Scientist: How does a binder grip a helical surface where greasy side chains lie among acidic ones? That is the problem this site on a bacterial MmcQ/YjbR family DNA-binding protein poses.

Target: MRVVEARRLLLKLSNVTEGRSYGMPSFLLNGRFLARFRDDDTVLVLQLATISERDVLMELDPRAFFFTEHYRDYPAVLVRLAEVARPLLIDVVTEAWRHVASLPPPRPRKKPARGRKRGERSRGRDSHSEGRG

Starting minibinder, 93 residues: MSEFERELERHLEAHEREVARIKAESEAAGEINYIKGIKAQLRLSDKADDAVDKHEDLAERGEDDSGYTDDEFDEVARQYAKRGLELVKEAVA

This is the structural model for those sequences.
Amino acid sequence: MRVVEARRLLLKLSNVTEGRSYGMPSFLLNGRFLARFRDDDTVLVLQLATISERDVLMELDPRAFFFTEHYRDYPAVLVRLAEVARPLLIDVVTEAWRHVASLPPPRPRKKPARGRKRGERSRGRDSHSEGRG
Amino acid sequence: MSEFERELERHLEAHEREVARIKAESEAAGEINYIKGIKAQLRLSDKADDAVDKHEDLAERGEDDSGYTDDEFDEVARQYAKRGLELVKEAVA
């Protein structure tokens, strides 16, 4: 798929906007990272629900789907736009959008100046696990 | 053979039937739905992981009939998950 088509796909999804994540141009959904282009717009970084979903995608089409060490423990997949089948990318992007759209609103973060204190902020901490499927 | 492997066989058989339904639906619609195939595979992988956890616990209590180590439980489960994925690949090809 051409980068222009992939941009159009992303921006047609409800509530997807362009912004920044960690100082890099990104597509956001409700303030959360959804996707980013890298490597001169040849690779799409896409948020997934689980690392297991990445594993299935990589086995389904290892030419198109991969990850680098930076993403080993983060549920994201890298997609080679020149290699991925168009219907497969549309389905995977749409499912990623549905996942991010389903997340509860980000909680406001307010942290007292405690220095060496413990993390007292109580938050809905998701278990990192294969059980997200 | 072992109860662990029999459990995995039952999950793979149910997966085979689910994947066959997905393929038939795709053919009737004239359009491949990759997401249904991917989700079916994720469900199989989840059940395989649950079976590993269950039988590793049984092994710690001396109640497992496979004689597998933790690494062997994982490897056998990976082999069943791989067989399931091959069915998905054929269905979405």

Colleague: All structures and binding effects here are computed, not measured. Each step edits the baseline, meaning the best binder so far.

Scientist: Binder Y34, in helix 2, rests on target P87 and L88, with a backbone hydrogen bond to target D91. What does Y34M do?

Colleague: Predicted binding suffers badly. No reliable pose emerges, perhaps because a flexible chain cannot replace the flat phenol.

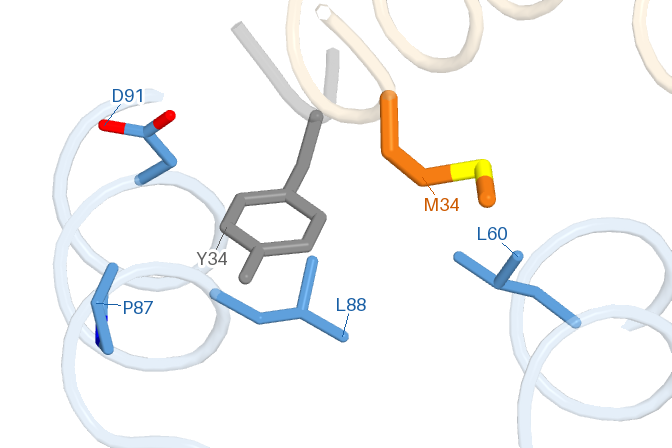
Y34M beside target P87, L88 and D91, with the old side chain gray, the new orange and target residues blue. Dashes in these pictures mark polar contacts in a single prediction; a bond that most other predictions lack is treated as absent in the text.

Scientist: Binder K39 forms a salt bridge with target E95 near target R98, while binder L85, in helix 3, meets target E59. Does K39Y with L85K match the baseline?

Colleague: It falls far short in the prediction, with no dependable placement. Losing the bridge may matter, but neither edit is isolated.

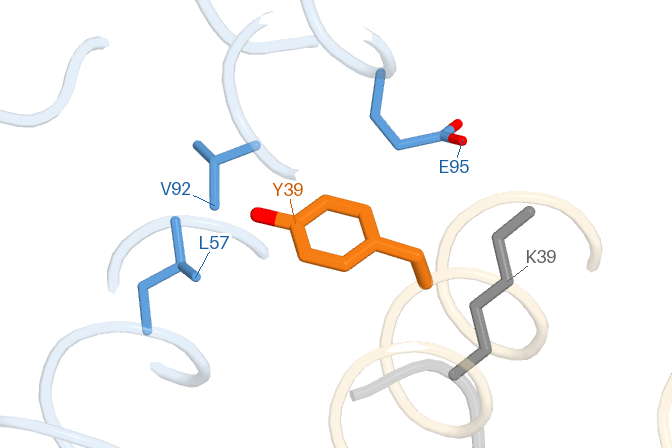
K39Y with target L57, V92 and E95.

Scientist: Binder I38 sits against target V56 and L60. Would I38N bind any differently?

Colleague: Yes, far more weakly, as modelled. Its contacts are uncertain, but a polar amide probably suits this hydrophobic patch poorly.

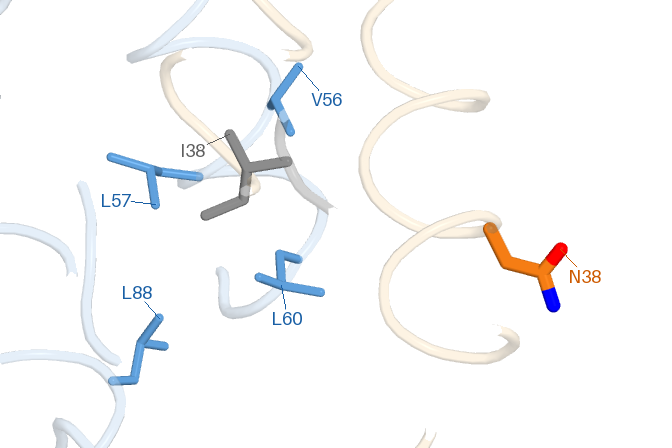
I38N overlaid on the earlier pose, with target V56, L57, L60 and L88.

Scientist: What about Y34F, at the ring beside target P87 and L88, plus D46Q, at a position without steady contact?

Colleague: Computed binding drops sharply, leaving no trustworthy pose. The tyrosine hydroxyl might matter, though the hydrogen bond to target D91 involves backbone, and D46Q could be responsible.

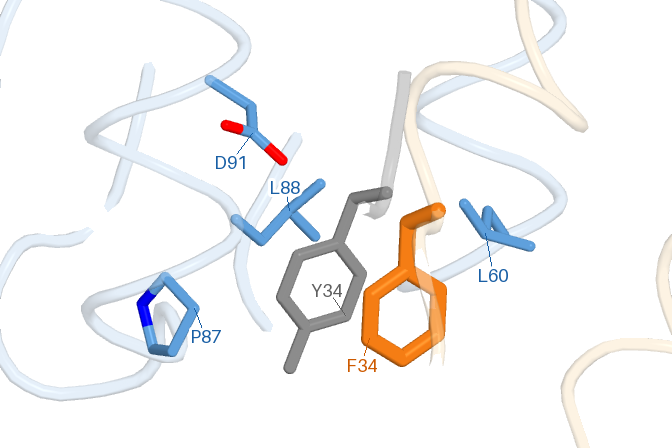
Y34F with target L60, P87, L88 and D91.

Scientist: Binder L42 covers target S52, E53 and V56. How does L42E with Y34F compare?

Colleague: It is predicted to fall well below the baseline, without a clear docking arrangement. Glutamate could repel target E53, but Y34F confounds that reading.

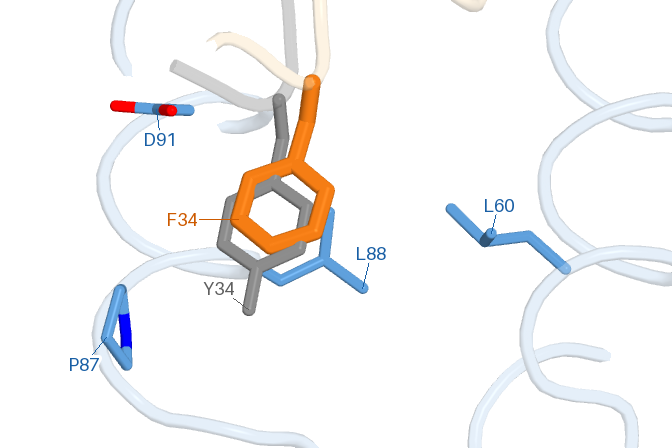
Y34F, from the pairing with L42E, near target P87, L88 and D91.

Scientist: Would K39G alone, replacing the partner of target E95, change binding?

Colleague: Yes, expected binding is much weaker, and the pose is unresolved. Glycine cannot form the salt bridge and may also loosen the helix.

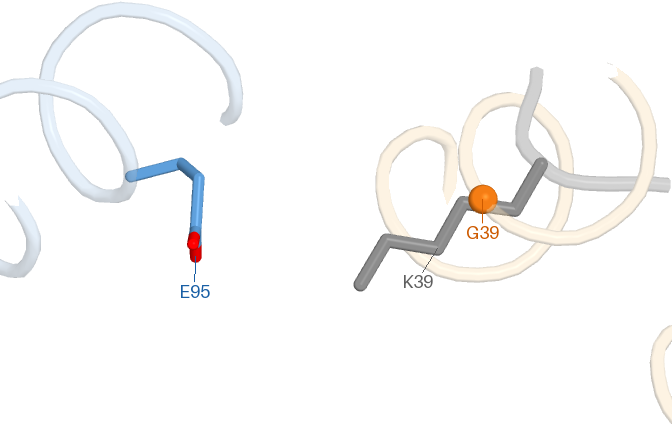
K39G with target E95.

Scientist: Binder N33, in a loop, grazes target D91, and binder D46 has no regular partner. What follows from N33G with D46Y?

Colleague: Modelled binding suffers heavily. There is no convincing pose, and the sparse original contacts do not explain why.

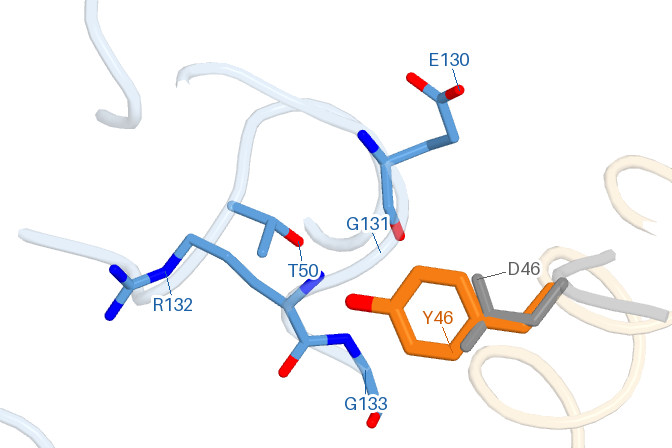
D46Y overlaid on the earlier pose, with target T50 and E130 through G133.

Scientist: Binder I35 leans on target D91 and E95, while binder S45 has no lasting contact. Where does I35A with S45I stand?

Colleague: It far exceeds the baseline in predicted binding, and both edits carry forward. Binder A35 keeps those neighbours and adds a backbone hydrogen bond to target D91. Binder I45 brushes target S52 and V56, and binder I38 shifts from target V56 to L57. Alanine may allow a closer approach, or isoleucine may extend the hydrophobic face; this step cannot separate them.

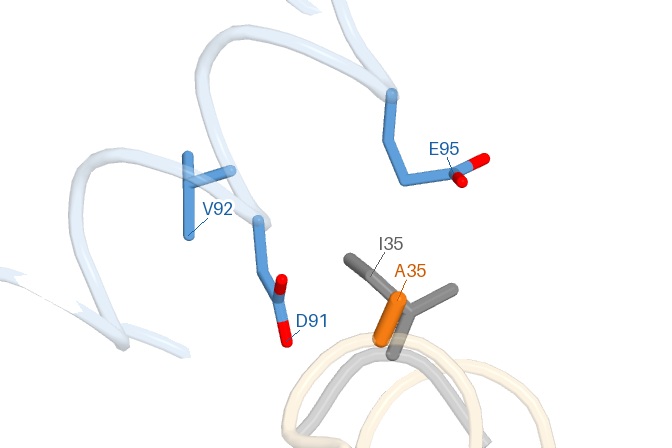
I35A with target D91, V92 and E95.

Scientist: Binder E31, in the loop, has no consistent target contact. Would E31R make a difference?

Colleague: Yes, computed binding is far weaker. The binder has no reliable placement, and the contacts offer no explanation.

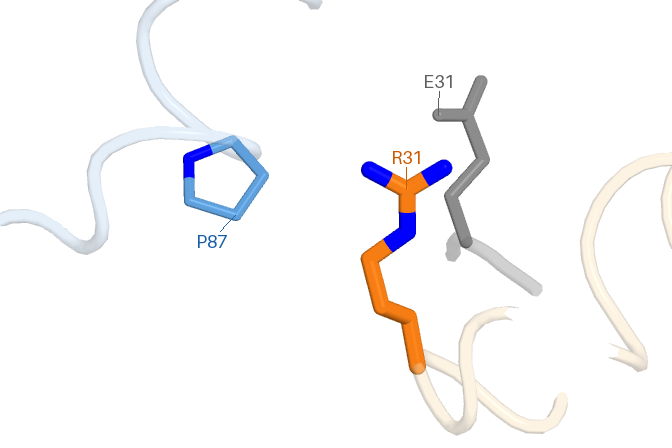
E31R overlaid on the earlier pose, with target P87.

Scientist: Binder L85 touches target E59. What is the effect of L85M?

Colleague: Predicted binding improves, so the edit stays. Methionine reaches target V56 and L60 as well as E59, and binder I38 regains target V56. The longer, unbranched chain probably fits the hydrophobic patch better.

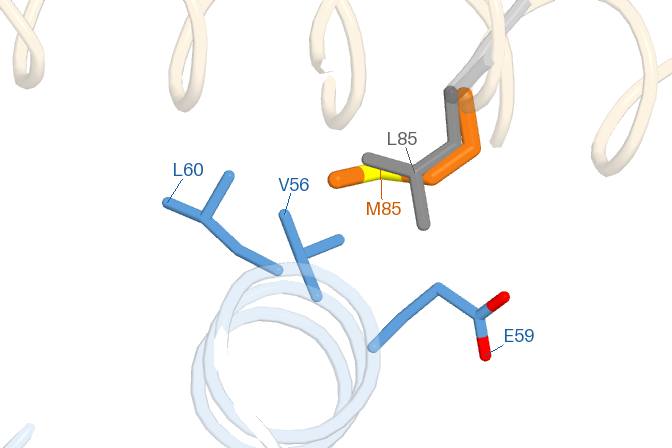
L85M with target V56, E59 and L60.

Scientist: Binder A35 meets target D91 and E95, and binder M85 spans that patch. How does A35M with M85I compare?

Colleague: It roughly retains modelled binding, and the baseline stands. Binder M35 contacts target V92 and E95 without the hydrogen bond, binder I85 reaches only target E59, and binder K39 loses its packing against target E95. Gains and losses may cancel.

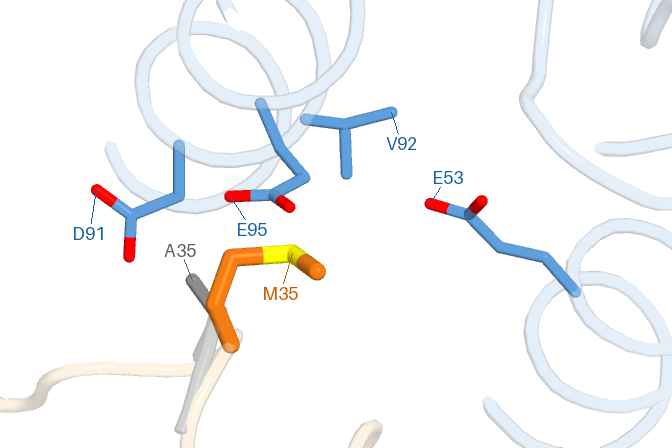
A35M with target E53, D91, V92 and E95.

Scientist: Would A35I, reverting the alanine beside target D91 and E95, alter binding?

Colleague: No, the prediction is essentially the same, so alanine stays. Isoleucine keeps both neighbours but loses the hydrogen bond. That suggests S45I supplies most of the earlier gain, despite its light contact.

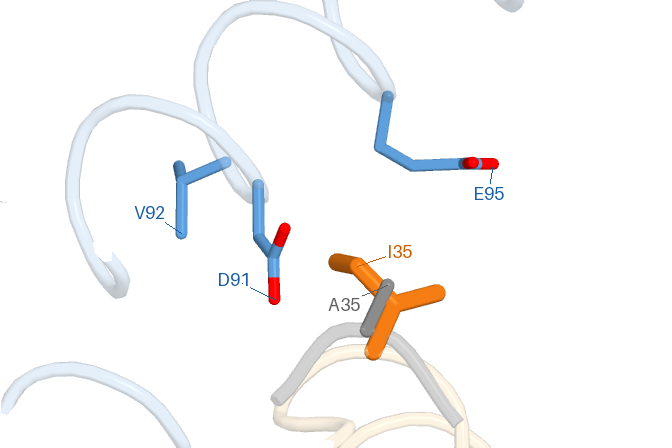
A35I with target D91, V92 and E95.

Scientist: Binder L42 lies against target S52, E53 and V56, and binder K82 skims target E59. What does L42A with K82L do?

Colleague: Expected binding suffers greatly, with no settled pose. Alanine probably leaves a gap in the packing, though K82L may contribute.

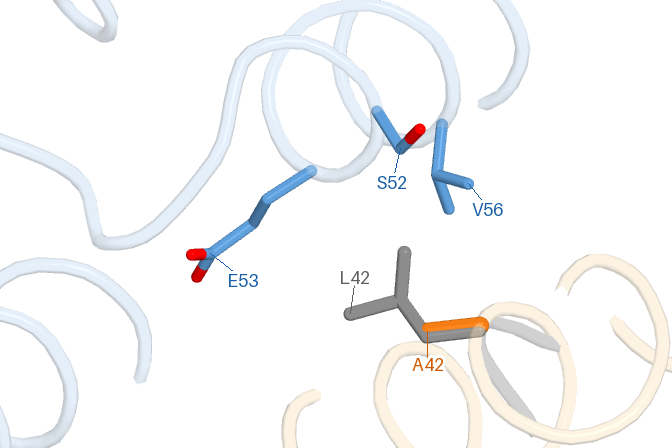
L42A overlaid on the earlier pose, with target S52, E53 and V56.

Scientist: Binder I38 now nestles among target V56, L57 and L60. Where does I38R stand against the baseline?

Colleague: Far short in computed binding. The pose changes, with arginine forming salt bridges to target E53 and D91 and touching target V56, L57 and V92. Those bridges apparently cannot repay the loss of a snug nonpolar fit, consistent with I38N.

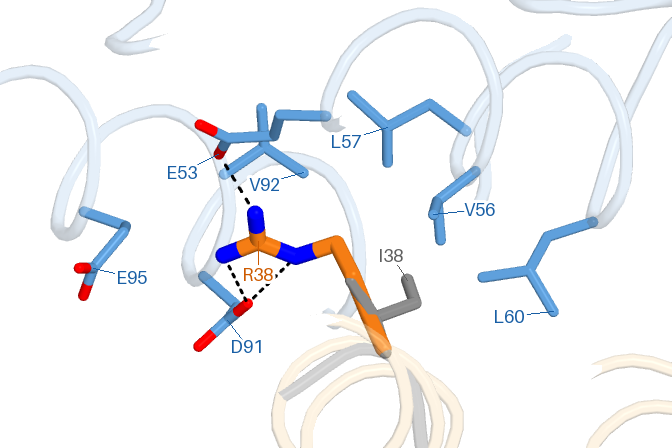
I38R with the old binder overlaid on the new pose, near target E53, V56, L57, D91 and V92.

Scientist: Binder K36 makes no steady contact with the target. Would K36A bind differently?

Colleague: Yes, more strongly in the prediction, and it joins the baseline. Alanine has no steady partner either, so contacts do not explain it. It may stabilise helix 2.

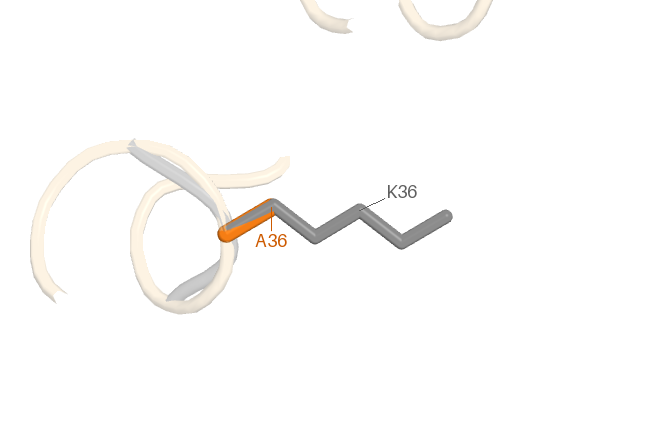
K36A with the old binder overlaid on the new pose and no target residue close enough to draw.

Scientist: Neither E31 nor G37 of the binder has a regular target partner. What does E31R with G37L do?

Colleague: Modelled binding improves, and both edits are kept. Neither gains a steady contact. Replacing glycine may stiffen the helix, and E31R alone fares badly earlier, but the baseline has since changed, so G37L cannot take sole credit.

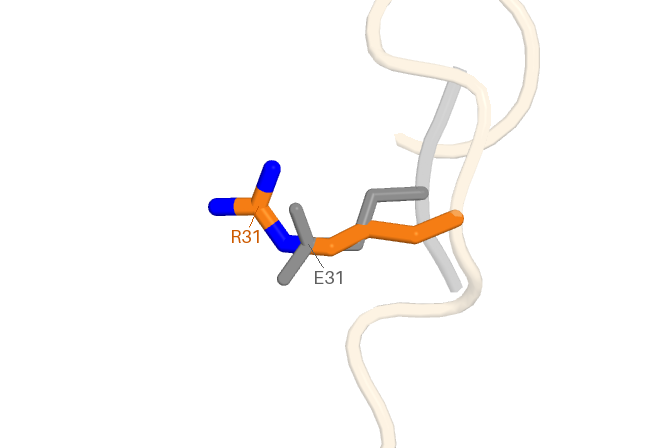
E31R, from the pairing with G37L, with no target residue close enough to draw.

Scientist: Which design ranks best overall?

Colleague: The one carrying E31R, I35A, K36A, G37L, S45I and L85M. It is predicted to bind far better than the start, with a confidently modelled interface.

Its sequence: MSEFERELERHLEAHEREVARIKAESEAAGRINYAALIKAQLRLIDKADDAVDKHEDLAERGEDDSGYTDDEFDEVARQYAKRGMELVKEAVA

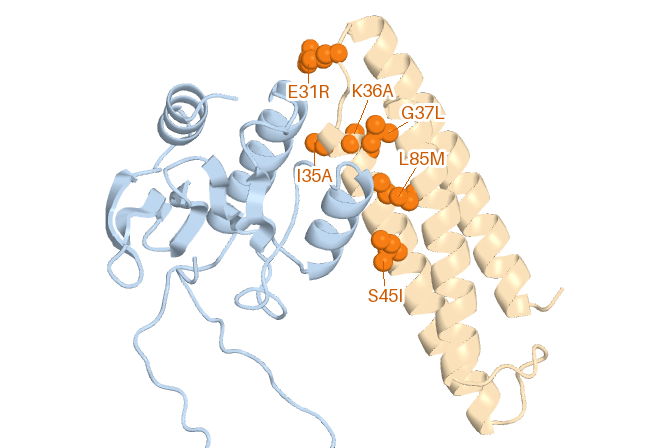
The final complex, with the target pale blue, the binder pale orange and side chains that differ from the start as orange spheres.

Scientist: So what does this target want from a binder?

Colleague: The predictions favor a hydrophobic face over target V56, L57 and L60, built from binder I38, L42 and a flexible M85, with Q41 alongside and I45 at the edge. They also favor tyrosine at binder position 34, against target P87, L88 and D91, and lysine at 39, pairing with target E95. Binder position 35 accepts alanine or isoleucine, and helix-friendly residues at 36 and 37 may help without steady contact.

They argue against polar or charged residues at binder position 38, and against giving up binder Y34 or K39. Shrinking binder L42 or making it acidic also looks unfavorable, although that evidence comes only from paired edits.